Substitutions in a minibinder designed against a bacilliredoxin

The target was a bacterial BrxA/BrxB family bacilliredoxin.

Target sequence: MSMSFDQYMKDSIQPMRDDLTSIGFKELRTPEEVEAALPTAKGTSLVVVNSVCGCAAGQCRPGVAEALQHDIKPDHLFTVFAGQEKEATAKAREYFAPYPPSSPSIALMKDGELVHFIERHGVENRSAMEIAAELKDVFDRYCQ

Starting binder sequence: HRLSDKQIDEMYEFLKKYIDDEDMHLLDEFFKLLKKKGTYDPNDPEFQDIAKRMGSPFFREAMLVLVEMLKQ

Computed backbone of the complex, before any changes:
Amino acid sequence: MSMSFDQYMKDSIQPMRDDLTSIGFKELRTPEEVEAALPTAKGTSLVVVNSVCGCAAGQCRPGVAEALQHDIKPDHLFTVFAGQEKEATAKAREYFAPYPPSSPSIALMKDGELVHFIERHGVENRSAMEIAAELKDVFDRYCQ
Amino acid sequence: HRLSDKQIDEMYEFLKKYIDDEDMHLLDEFFKLLKKKGTYDPNDPEFQDIAKRMGSPFFREAMLVLVEMLKQ
């Protein structure tokens, strides 16, 4: 094999990260980065738990991208990658109580407190445009 | 090509690094099936069912690459 399995996985995952970073998301890769960002950010933060799952690719990431075309948006955009940065993901999930771990998922936080959460089943059961519509309503409610 | 138990254990250690902890029970189920059958057939409905429940065509491709790597 001309490259290691780990390099194959890293290269295959990179476009999934790029889908979010190209639209302004900051990847949080360590639990320290998560703790520095999520509880201390002033205003509103959209936090995407990224995933290699097909519903993340077909529904979550496109729905988030569409929602961010809205005039009213969160102040901060953060992402953790489930299964890839496992410790960072686990740290982020501490702020999403009472929801159980779920990926992909979408959290809106205001001044360090969870105010809205979309679980995996809310992603996989809907179209990207339906997810975007919900997020736009949530942005109107909390991000003004 | 039949995979030895040692090869199957190595595949598990490579893949578990990339599986969300909440899905590890599905990886365990997949590898129990792999040890039972001794080979990975991506067209076998039993393998396809577990991969679907993990929600990832990405996983199927990763398995194919890993099996090919072990043939080398």

All structures and outcomes reflect a computational prediction of the interface rather than a laboratory measurement.

The first variant changed the binder's I to Y at position 19, F to L at position 58 and L to I at position 66. On the target, I19 had hydrogen-bonded through its backbone to K86, F58 had covered M9, S12, I13, M16 and V52, and L66 had touched F5. Predicted binding was reduced. Y19 reached target V52 and I66 kept F5, but L58 met only target P15, suggesting a cost to leaving the largely hydrophobic patch.

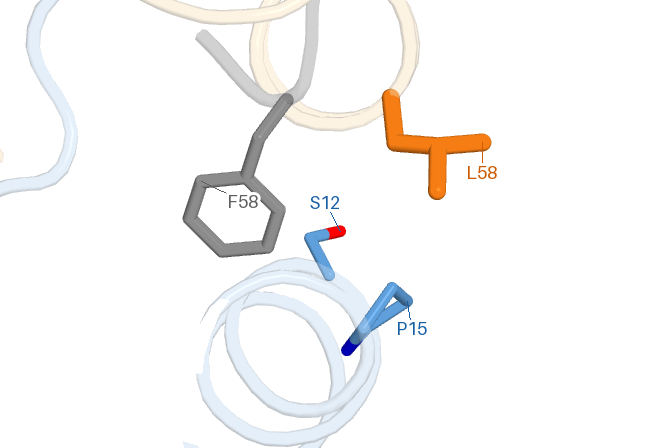
F to L at position 58 near target S12 and P15, with the old binder overlaid on the new pose (old side chain gray, new orange, target blue). Here and below, any dashes link polar atoms that lie close in one sampled model; the description keeps to bonds found in a majority of the models.

Next, I to K at position 19 was paired with E to V at position 22, where glutamate had rested against target P101. This variant was predicted to bind far worse than the start. It could not be placed reliably, leaving the cause open.

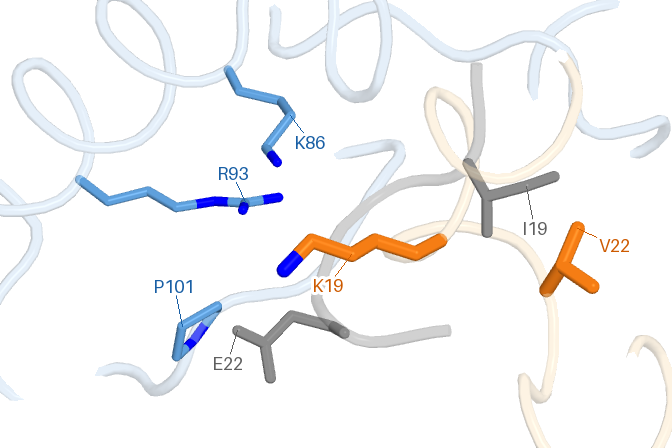
I to K at position 19 and E to V at position 22, with target K86, R93 and P101.

F to V at position 14 and F to N at position 58 replaced rings lying against target F5 and the M16 patch, respectively. The pair was predicted to be deleterious. V14 still touched target F5, whereas N58 only grazed target S12 and M16, probably being too small and polar to cover the patch.

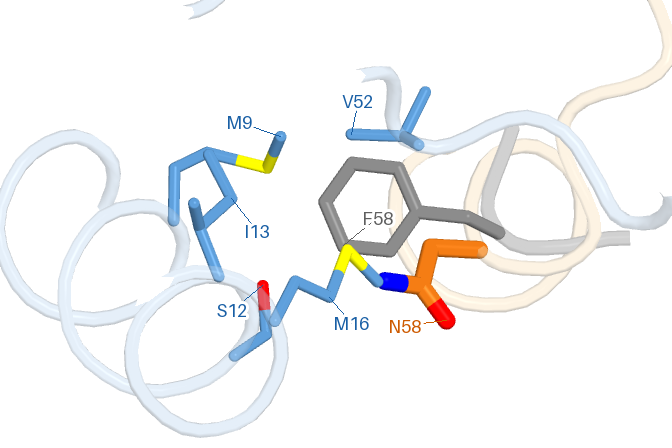
F to N at position 58, with target M9, S12, I13, M16 and V52.

D to P at position 20 replaced a loop residue that touched target A82, formed a salt bridge with R93 and hydrogen-bonded to S103. Predicted binding improved, and this became the best design so far. P20 lay against target A82 and G83, while binder E22 took over R93 and gained S102 and the S103 backbone. Proline may have stiffened the loop while freeing these partners for the glutamate.

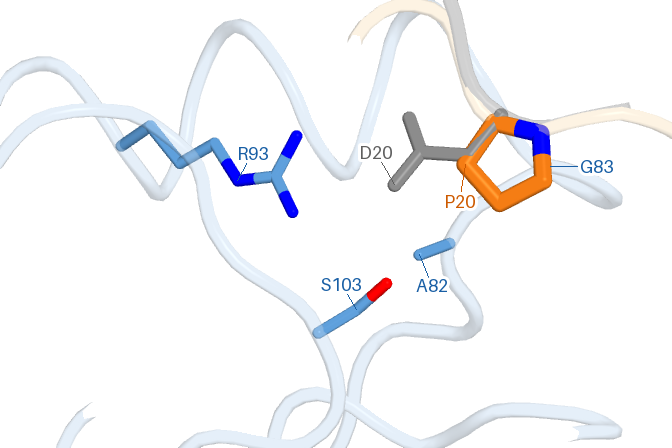
D to P at position 20, with target A82, G83, R93 and S103.

On that background, P to S at position 20 and F to I at position 58 altered the residues facing target A82 and G83 and the M16 patch. Predicted binding was essentially unchanged, and neither substitution was retained. S20 kept target A82, and I58 kept target M16 and V52, perhaps the essential part of the patch.

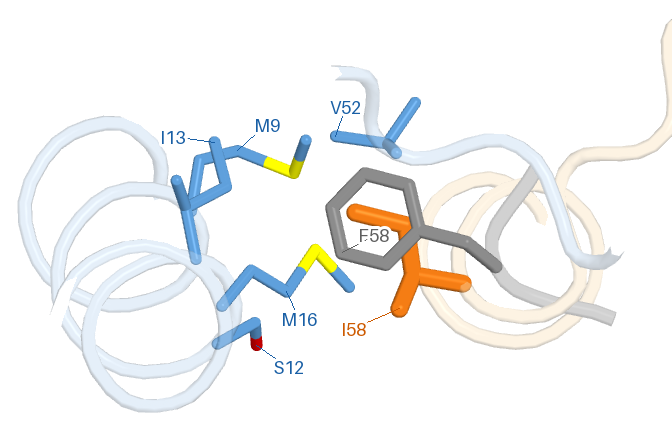
F to I at position 58, with target M9, S12, I13, M16 and V52.

Both leucines touching target F5 were then replaced, L to K at position 15 and L to Y at position 66. Predicted binding fell sharply. The new residues still reached F5, but binder K17 lost its salt bridge and Y18 its packing with target D6. Added charge or bulk around F5 may have shifted the binder's first helix.

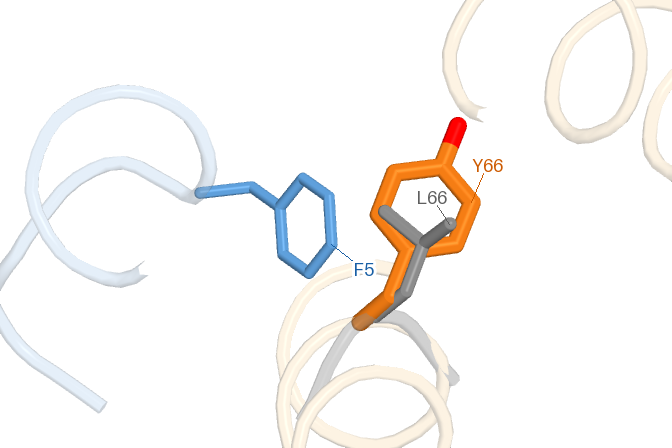
L to Y at position 66, with target F5.

K to V at position 17 and P to R at position 20 changed the residues bridging to target D6 and touching target A82 and G83. The combination was predicted to be strongly deleterious. The D6 bridge disappeared, and R20, despite hydrogen bonds to target S51 and S103, sat near target R120, probably causing charge repulsion.

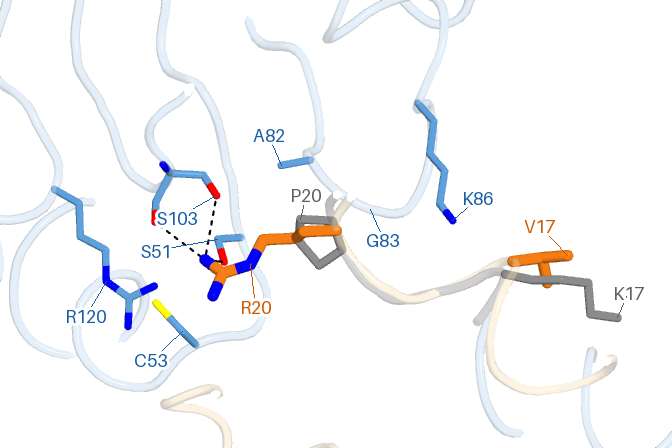
P to R at position 20 and K to V at position 17, with target S51, C53, A82, G83, K86, S103 and R120.

F to I at position 14 and M to F at position 69 involved two neighbours of target F5, the latter also touching S4. They were predicted to be about neutral and were not kept. Both maintained those contacts and F69 added target M3, suggesting tolerance for different hydrophobic shapes.

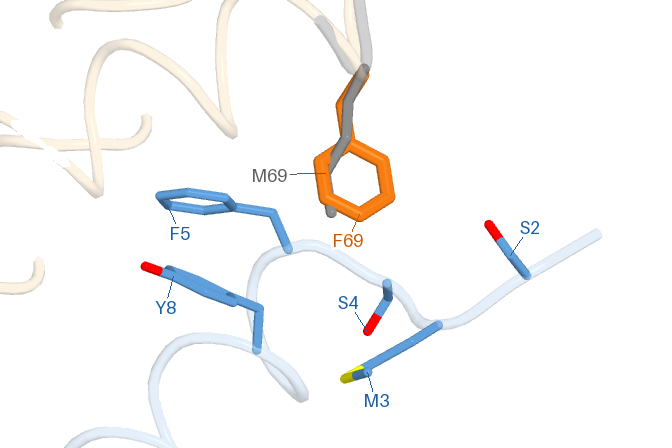
M to F at position 69, with target S2, M3, S4, F5 and Y8.

K to H at position 17 and V to I at position 65 replaced the partners of target D6 and Y8. The variant was predicted to bind worse. I65 still touched Y8, but the shorter, largely uncharged H17 lost the salt bridge, the likelier cause.

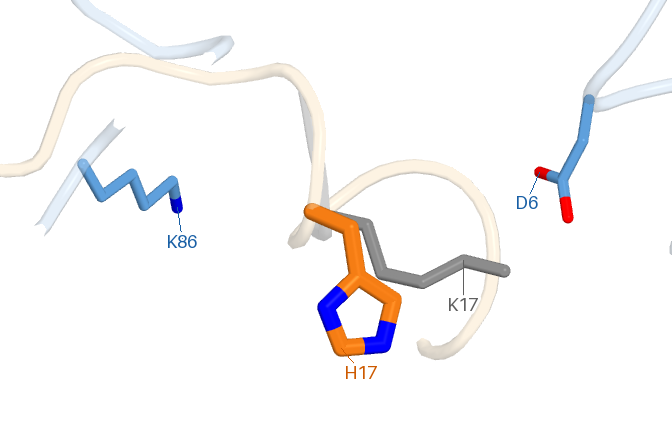
K to H at position 17, with target D6 and K86.

Another variant combined Y to L at position 18, E to N at position 22 and F to Y at position 58. On the target, Y18 had touched F5, D6 and M9 and hydrogen-bonded to D6 and Q84, E22 had engaged R93 and P101 to S103, and F58 had covered the M16 patch. Predicted binding was greatly reduced. No dependable binding geometry emerged, so the individual effects could not be separated.

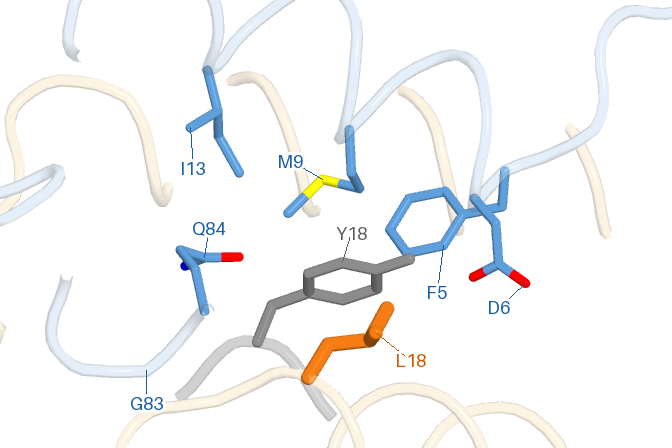
Y to L at position 18, overlaid on the earlier pose, with target F5, D6, M9 and Q84.

L to M at position 15 and D to V at position 21 changed residues touching target F5 and salt-bridging to target K86. The variant was predicted to bind better, and both substitutions were carried forward. M15 kept F5, while V21 lost the bridge and only brushed target R93 and P101. These contacts did not explain the gain.

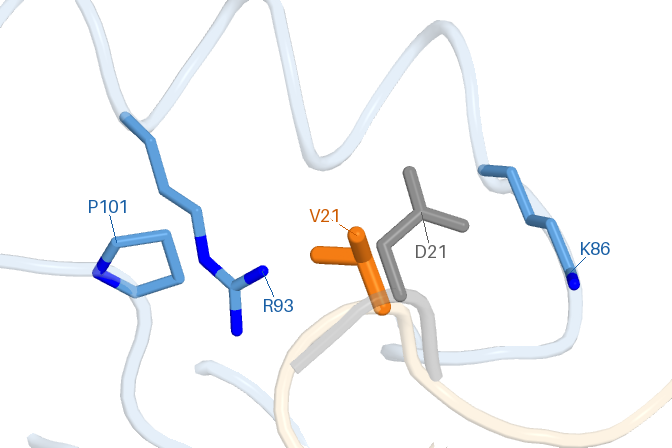
D to V at position 21, with target K86, R93 and P101.

E to M at position 22 and A to E at position 62 then replaced the partners of target R93 and M9. Much worse binding was predicted, and the binder's placement was uncertain. Losing the salt bridge or putting a charge against a hydrophobic surface could each have contributed.

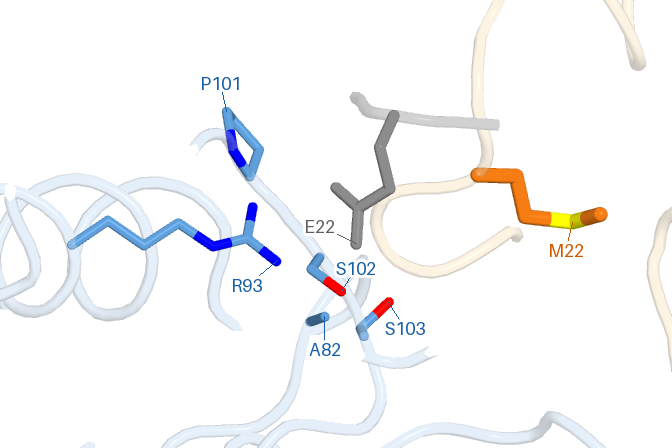
E to M at position 22, overlaid on the earlier pose, with target R93 and P101 to S103.

K to H at position 17 and E to F at position 22 altered the residues paired with target D6 and R93. Together they were predicted to be highly deleterious. The complex was not reliably modelled, but removing both charged partners was a plausible cause.

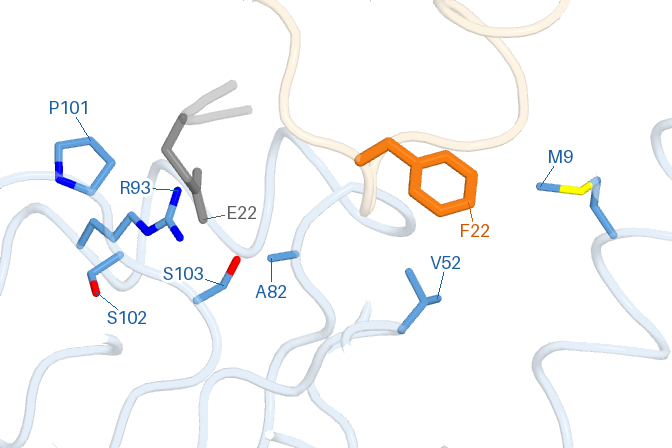
E to F at position 22, overlaid on the earlier pose, with target R93 and P101 to S103.

In the binder's fourth helix, R to L at position 60 accompanied L to V at position 70. R60 had no consistent target contact, and L70 only skimmed target M1. Predicted binding improved, and both were retained. Neither new residue steadily touched the target, although binder F58 exchanged target I13 for Y8, so the effect was presumably indirect.

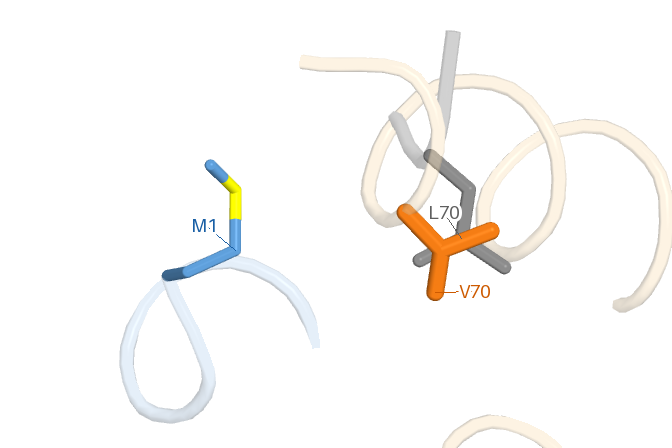
L to V at position 70, with target M1.

F to M at position 14, F to I at position 58 and L to K at position 64 came next. F14 had touched target S2 and F5, F58 had covered target Y8, M9, S12 and V52, and L64 had no stable partner. The set was predicted to be beneficial and joined the best design so far. M14 kept target F5, I58 met target M16 and V52, and K64 remained unengaged. Isoleucine may fit that patch well, but its earlier variant had been neutral, and no substitution could be credited alone.

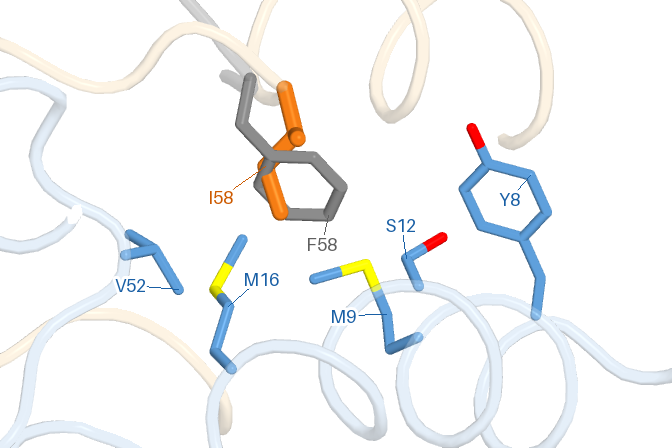
F to I at position 58, with target Y8, M9, S12, M16 and V52.

E to Y at position 22 and A to F at position 62 replaced the residues bridging to target R93 and touching target F5. Predicted binding was reduced. Y22 hydrogen-bonded to target R93 and S103 without a salt bridge, and F62 lay against target Y8 and M9. The lost charge or added bulk may have been responsible.

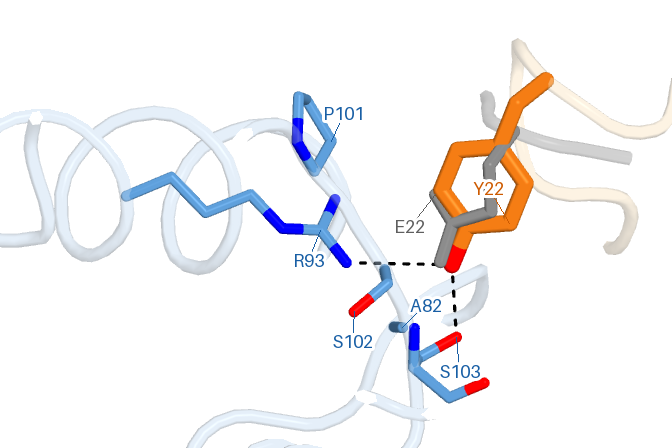
E to Y at position 22, with target A82, R93 and P101 to S103.

E to W at position 22 changed only the glutamate bonded to target R93 and S103. This variant was predicted to bind far worse. W22 covered target A82, R93 and P101 to S103 but made neither the salt bridge nor the hydrogen bonds, and binder P20, V21 and M54 lost contacts. Bulky packing apparently could not replace the polar network.

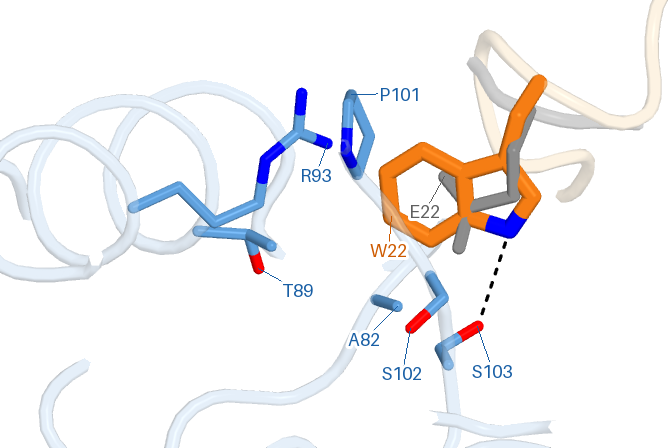
E to W at position 22, with target A82, T89, R93 and P101 to S103.

The best design overall carried M14, M15, P20, V21, I58, L60, K64 and V70. It had a confidently modelled interface and was predicted to bind far better than the start.

Final binder sequence: HRLSDKQIDEMYEMMKKYIPVEDMHLLDEFFKLLKKKGTYDPNDPEFQDIAKRMGSPIFLEAMKVLVEMVKQ

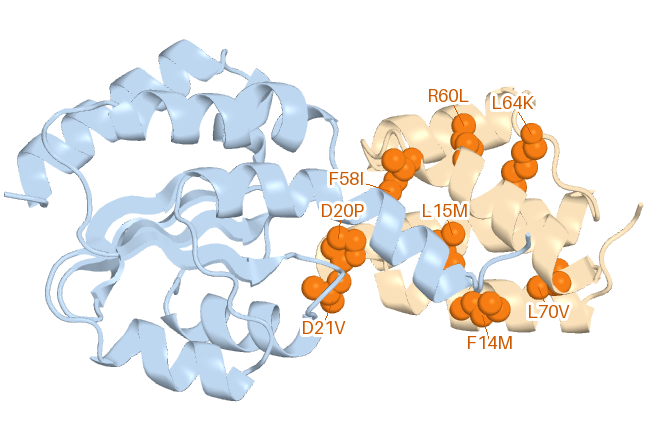
The final complex, with the target pale blue, the binder pale orange and side chains differing from the start as orange spheres.

The predictions favored a binder with glutamate at position 22 to engage target R93 and S103, proline at position 20 against target A82 and G83, and lysine at position 17 opposite target D6. Binder Y18 also engaged D6, although its role was never isolated. Hydrophobic side chains suited positions 14, 15, 66 and 69 around target F5, with a small alanine at position 62, and isoleucine or phenylalanine suited position 58 over target V52 and its neighbours. The clearest change to avoid was replacing binder E22. Combined substitutions also argued against losing K17, placing a positive charge near target R120, and introducing charged or polar groups against target F5, M9 or M16.